# Minibinder variants against a YlxR domain-containing protein from Bacillota

Target: MKKKKIPLRKCIACGENKPKKELLRVVRKSDSDIEVDLTGKVNGRGAYICANLNCLNTVKKTKKLGKVLECEIPSKVYDELFKIISCDKQE

Starting binder: SYEAEAKRLLSEVQRKLKMVRRKRVRNIIKSILKMMMENDSLSYEEQVIIYSTLTIMLERELRRQQ

Backbone model:
């Protein structure tokens, strides 16, 4: 079996491991500074979710994003995730 | 189960929505989806009804685009 090191991360909603590029990362830069990280280069504690509405819905309902990042998640973060996932090209 | 069906239908709605060219139609459906996700009181059965209706609407729109 050929082994190529591809960095995988687990979606906190569905539990599937996927290449980082297929996931959306939300990062806590400081205690109250939470943002969606489109670059993968923002320093801080991160959590990953699949780029689909089912996984977004799951993390909203279970509050898993706040539990993993150990902070309250501003509604604007969920709004931004929705825009990205629904293919909104107008930010 | 209604939960599994609702999830399957939402995936289907999202897939079809990406193919819609008319921005106004796409934005209306996005608004409906956002309202549903913000509403914690909808049962999975109610979600199935709404998502299946959206699927039909989207299929009609996609046929018009051909």
């Amino acid at each position: 079996m050929k082994k190529k090191k591809i960095p995988l991360r687990k979606c906190i909603a569905c539990g599937e491991n996927k290449p980082k590029k297929e996931l959306l990362r939300v990062v806590r830069k400081s205690d109250s500074d939470i943002e969606v990280d489109l670059t993968g280069k923002v320093n801080g504690r991160g959590a990953y979710i699949c780029a689909n509405l089912n996984c977004l819905n799951t993390v909203k309902k279970t509050k898993k994003l706040g539990k993993v990042l150990e902070c309250e998640i501003p509604s604007k973060v969920y709004d931004e995730l929705f825009k990205i996932i629904s293919c909104d090209k107008q930010e | 189960s209604y939960e599994a069906e609702a999830k399957r239908l939402l995936s289907e709605v999202q897939r079809k929505l990406k193919m819609v060219r008319r921005k106004r139609v796409r934005n209306i459906i996005k608004s409906i989806l956002k309202m549903m996700m913000e509403n914690d009181s909808l049962s999975y059965e109610e979600q199935v009804i709404i998502y299946s209706t959206l699927t039909i609407m989207l299929e009609r729109e996609l046929r018009r685009q051909q």

All structures and binding outcomes here are predictions, with no experimental measurements behind them.

## Trial 1

What happens to binding when the binder carries Q14->V + Q47->W?

It likely falls sharply, so the starting design remains the current lead. Binder Q14 rests against target N52 and L53 and hydrogen-bonds to the backbone of L53 and I85, while binder Q47 only grazes target K61. The variant has no reliable bound model. Valine cannot make those side-chain bonds, though the bulky tryptophan may also contribute.

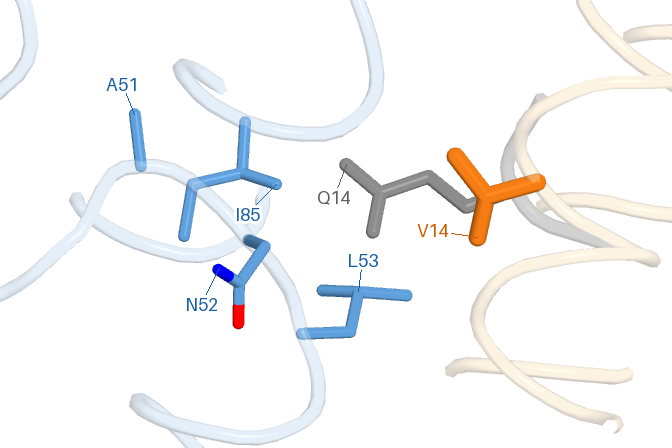
Binder Q14->V near target A51, N52, L53 and I85, with the old side chain gray, the new one orange and target residues blue. Each close-up shows one of several predicted models, with close polar atoms joined by dashes; the text follows the consensus of the predictions, so the two can differ.

## Trial 2

Would the binder bind better or worse after K7->M + Q14->E + R26->K?

Better, by prediction, and this becomes the current lead. Binder M7 keeps lysine's packing and backbone hydrogen bond with target N54. Binder E14 still bonds to the target backbone at L53 but no longer at I85, and binder K26 gains a salt bridge with target D88. No single change can take the credit.

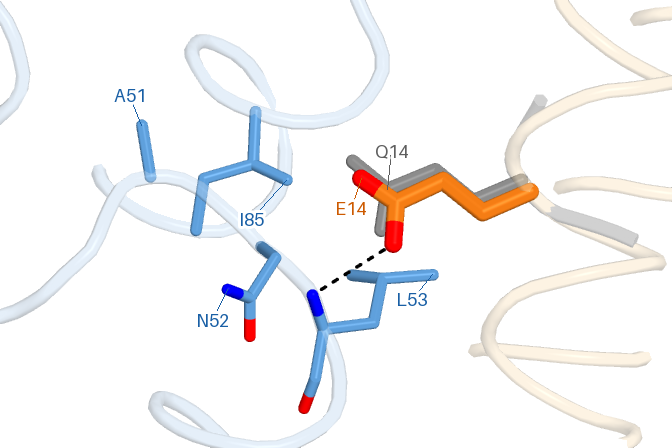
Binder Q14->E near target A51, N52, L53 and I85.

## Trial 3

Could E38->K weaken the interaction with the target?

Yes, it likely weakens it greatly, and E38 stays. Binder E38, on helix 2, lies near the similarly negative target D79, so lysine looks attractive on charge alone. Yet the variant finds no convincing placement, which the contacts do not explain.

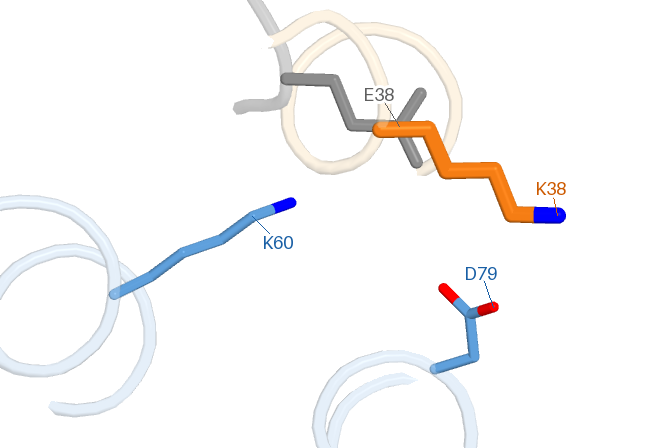
Binder E38->K with target K60 and D79.

## Trial 4

What does L10->M + M37->E do to affinity for the target?

It lowers predicted affinity steeply, and both changes are dropped. Binder L10 lies against target L53 and N54, and binder M37 against target L53, L56, N57 and F82. No dependable complex emerges afterward. Burying a charge in this largely hydrophobic patch is plausibly costly, but the change at position 10 could matter too.

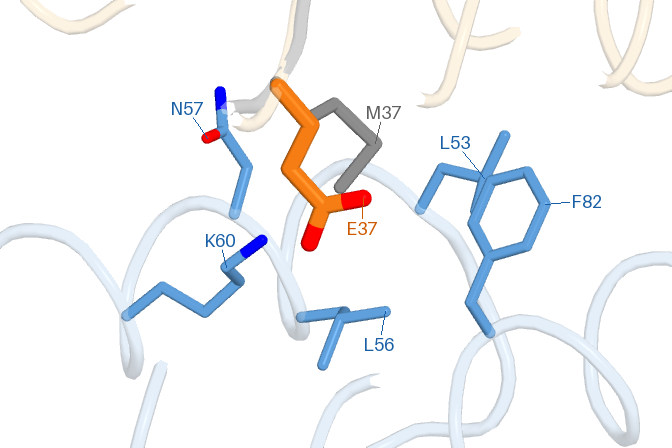
Binder M37->E, overlaid on the earlier design's pose, with target L53, L56, N57, K60 and F82.

## Trial 5

What is the expected consequence of E14->T for binding?

Decline. The current lead keeps E14, which reaches from helix 1 to target N52 and L53 and bonds to the L53 backbone. Threonine merely brushes L53, suggesting that it is too short for this role despite being polar.

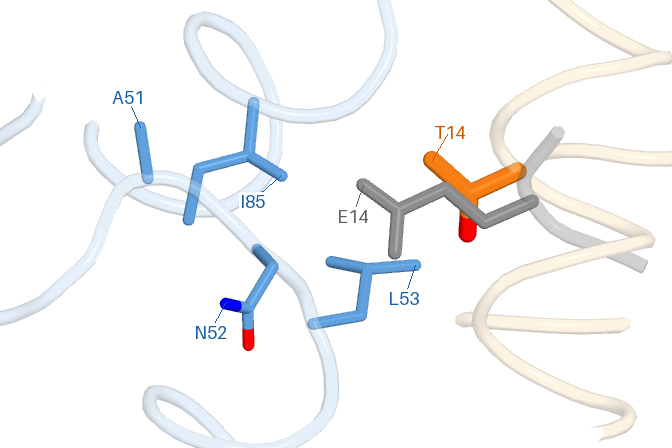
Binder E14->T near target A51, N52, L53 and I85.

## Trial 6

Does L10->R reduce the binder's affinity for the target?

Yes, a large reduction is predicted, so L10 stays. This helix 1 leucine nestles against target L53 and N54, whereas the arginine variant cannot be placed with confidence. A long, charged side chain probably suits the nonpolar surface of L53 poorly.

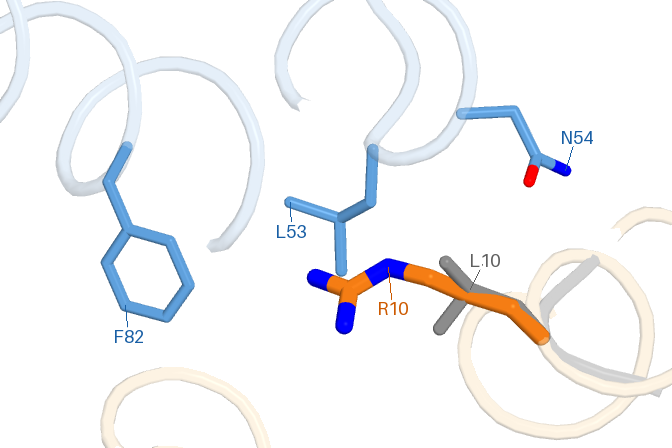
Binder L10->R, overlaid on the earlier design's pose, with target L53, N54 and F82.

## Trial 7

What happens to binding in the L10->T + M37->F + Q47->D variant?

It likely drops a long way, and the current lead stands. The bound arrangement becomes uncertain. Threonine offers target L53 less nonpolar surface, a rigid phenylalanine may crowd target L56 and F82, and aspartate adds charge near target K61. Their effects cannot be separated here.

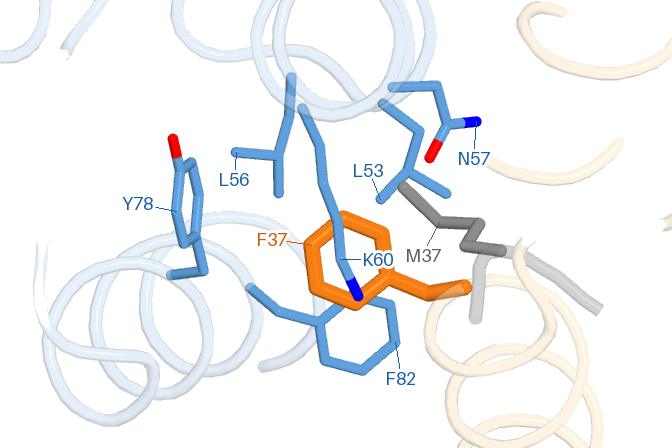
Binder M37->F with target L53, L56, N57, K60, Y78 and F82.

## Trial 8

Would binding be better or worse after M37->Q + Y44->D?

Far worse, the prediction says, and neither change is kept. No trustworthy complex results. Glutamine is about methionine's size but polar, which may suit target L56 and F82 badly. Binder Y44 only skims target K61, though its replacement could share the blame.

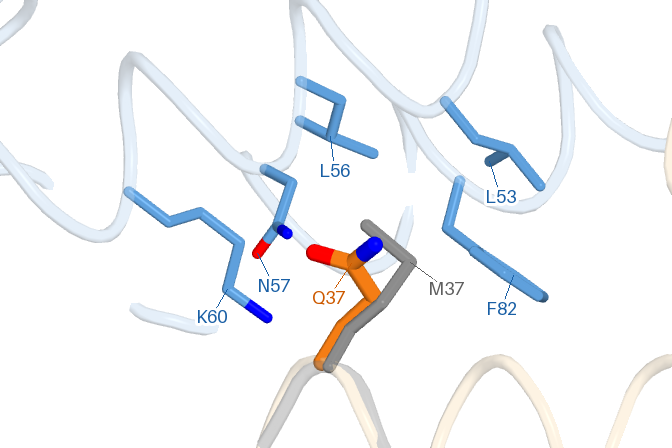
Binder M37->Q, overlaid on the earlier design's pose, with target L53, L56, N57, K60 and F82.

## Trial 9

Could Y44->S weaken the interaction?

Unlikely; it is predicted to strengthen it, and S44 joins the current lead. On helix 3, tyrosine's faint contact with target K61 gives way to no lasting contact, and binder M37 stops packing against target N57. These losses leave the gain unexplained.

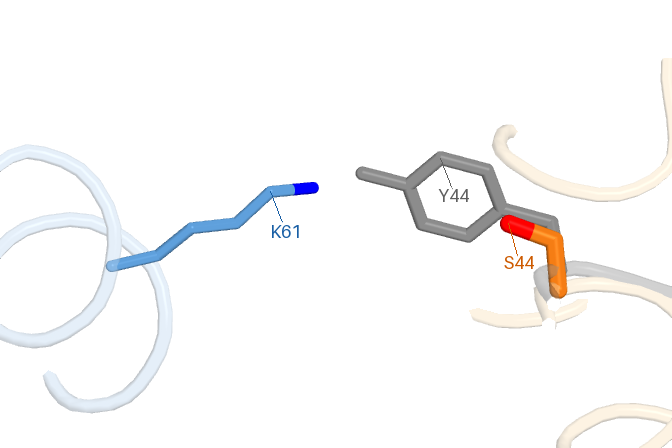
Binder Y44->S beside target K61.

## Trial 10

What does E14->W + K30->H do to affinity?

It lowers computed affinity greatly, so both changes are discarded. In the current lead, binder E14 and K30 hydrogen-bond to the target backbone at L53 and S86, respectively. The variant has no well-defined binding mode. Tryptophan may be too bulky, histidine too short, or both.

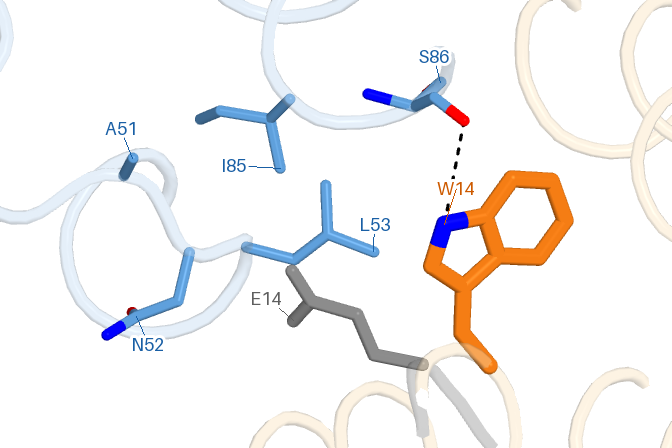
Binder E14->W near target A51, N52, L53, I85 and S86.

## Trial 11

Which verdict describes the predicted effect of E14->Q on binding?

Negligible. The current lead retains E14. Glutamine keeps the hydrogen bond to the target's L53 backbone and regains the one to I85, but loses packing against N52. With their similar shape and reach, the two side chains appear interchangeable here.

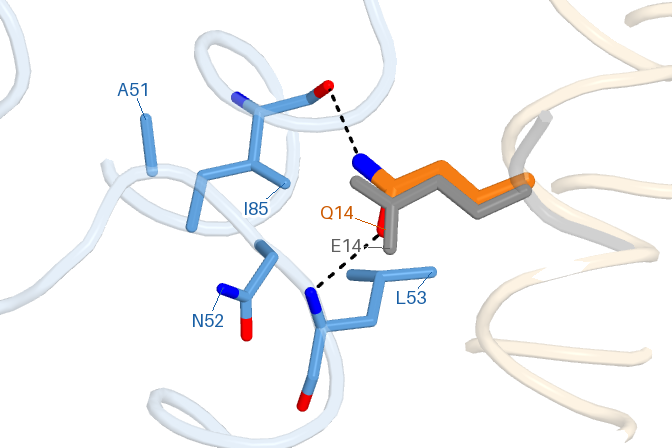
Binder E14->Q near target A51, N52, L53 and I85.

## Trial 12

Does M7->L reduce affinity for the target?

Yes, modelled affinity falls markedly, and M7 stays. Both residues lie against target N54 and make a backbone hydrogen bond with it, while binder M37 even regains contact with target N57. The contacts do not account for the loss.

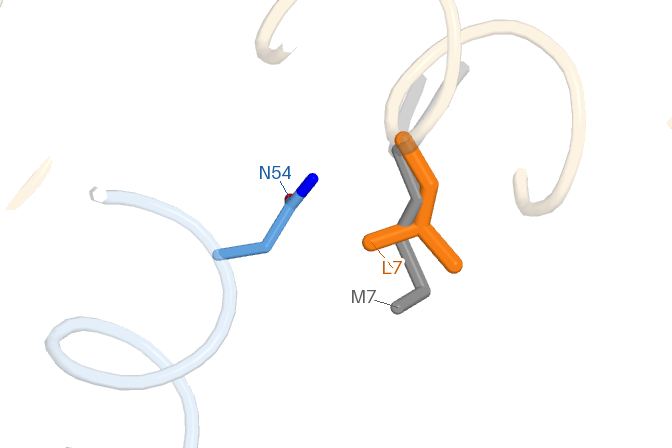
Binder M7->L beside target N54.

## Trial 13

What happens to binding with K26->R + I28->F?

It likely goes up, and both changes enter the current lead. Neither helix 2 position touches the target steadily before or after; the earlier salt bridge from binder K26 to target D88 is already absent. An effect on the binder's own fold is conceivable, but the contacts offer no explanation, and neither change is tested alone.

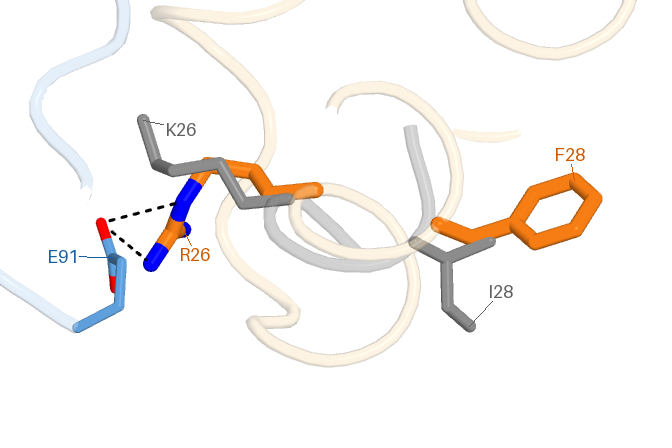
Binder K26->R + I28->F with target E91.

## Trial 14

Would the binder bind better or worse after D40->Q?

Worse, according to the prediction, so D40 stays. This binder loop residue lightly touches target K60, and glutamine brushes both K60 and K61. Losing a negative charge near these lysines may remove some electrostatic attraction.

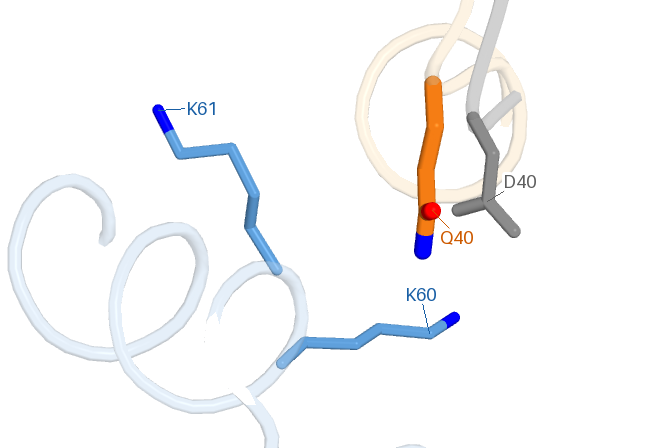
Binder D40->Q with target K60 and K61.

## Trial 15

Could M37->R weaken the interaction with the target?

Yes, a severe weakening is expected, and M37 is retained. Binder M37 now sits against target L56, K60 and F82, while the arginine variant has no credible docked structure. This isolated change supports a need for nonpolar packing here, and repulsion from target K60 may add to the cost.

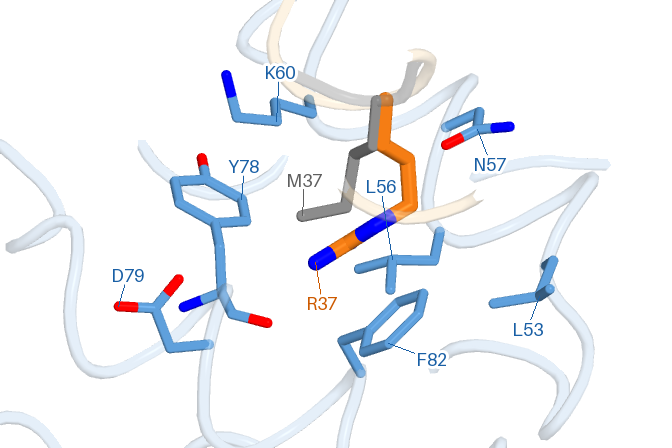
Binder M37->R, overlaid on the earlier design's pose, with target L53, L56, N57, K60, Y78, D79 and F82.

## Trial 16

What does M7->R + S11->P + M37->G do to affinity?

It lowers predicted affinity drastically, and none of the changes is kept. Binder M7 and S11 both engage target N54 beforehand; afterward, the whole placement is doubtful. Proline removes serine's hydrogen-bonding hydroxyl and may distort helix 1, arginine adds charge beside target N54, and glycine leaves nothing to cover target L56 and F82. Any of these could contribute.

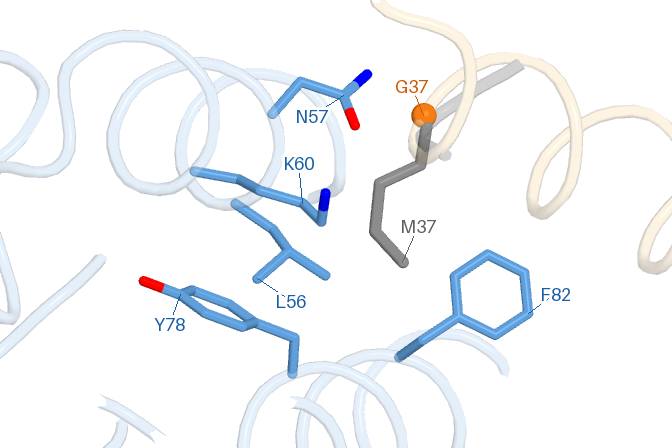
Binder M37->G, overlaid on the earlier design's pose, with target L56, N57, K60, Y78 and F82.

## What the target wants from a binder

The best design comes from trial 13 and is predicted to bind far better than the start. It differs by K7->M + Q14->E + I28->F + Y44->S, with position 26 back to arginine.

Final binder: SYEAEAMRLLSEVERKLKMVRRKRVRNFIKSILKMMMENDSLSSEEQVIIYSTLTIMLERELRRQQ

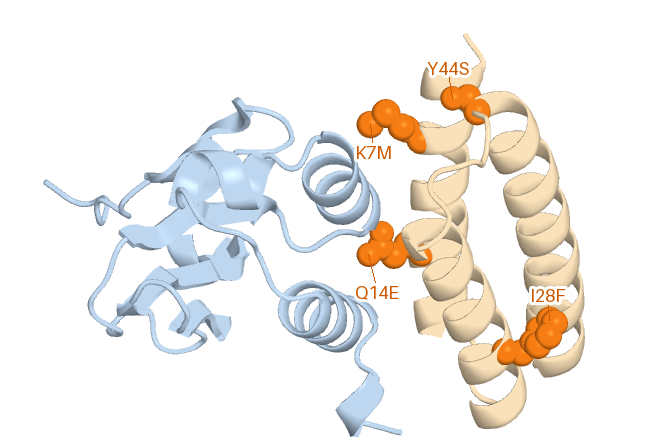
The final complex, with the target pale blue, the binder pale orange and side chains that differ from the start as orange spheres.

The predictions favor a nonpolar center: binder L10 against target L53 and N54, binder L33 against target F82, and binder M37 against target L56, K60 and F82. On helix 1, they favor methionine over leucine at position 7, and glutamate or glutamine at 14 to reach the target's L53 backbone.

Polar contacts surround this center in the final model. Binder S11 hydrogen-bonds to target N54, and binder K30 and K34 form salt bridges with target D88 and D79, respectively. Like L33, these binder residues are never tested individually. At the binder's edges, the predictions favor keeping E38 and D40 acidic and having serine rather than tyrosine at 44.

They argue against arginine at binder positions 10 or 37, lysine at 38 and a short side chain such as threonine at 14. Every variant that replaces L10 or M37, alone or alongside other changes, is predicted to bind far worse.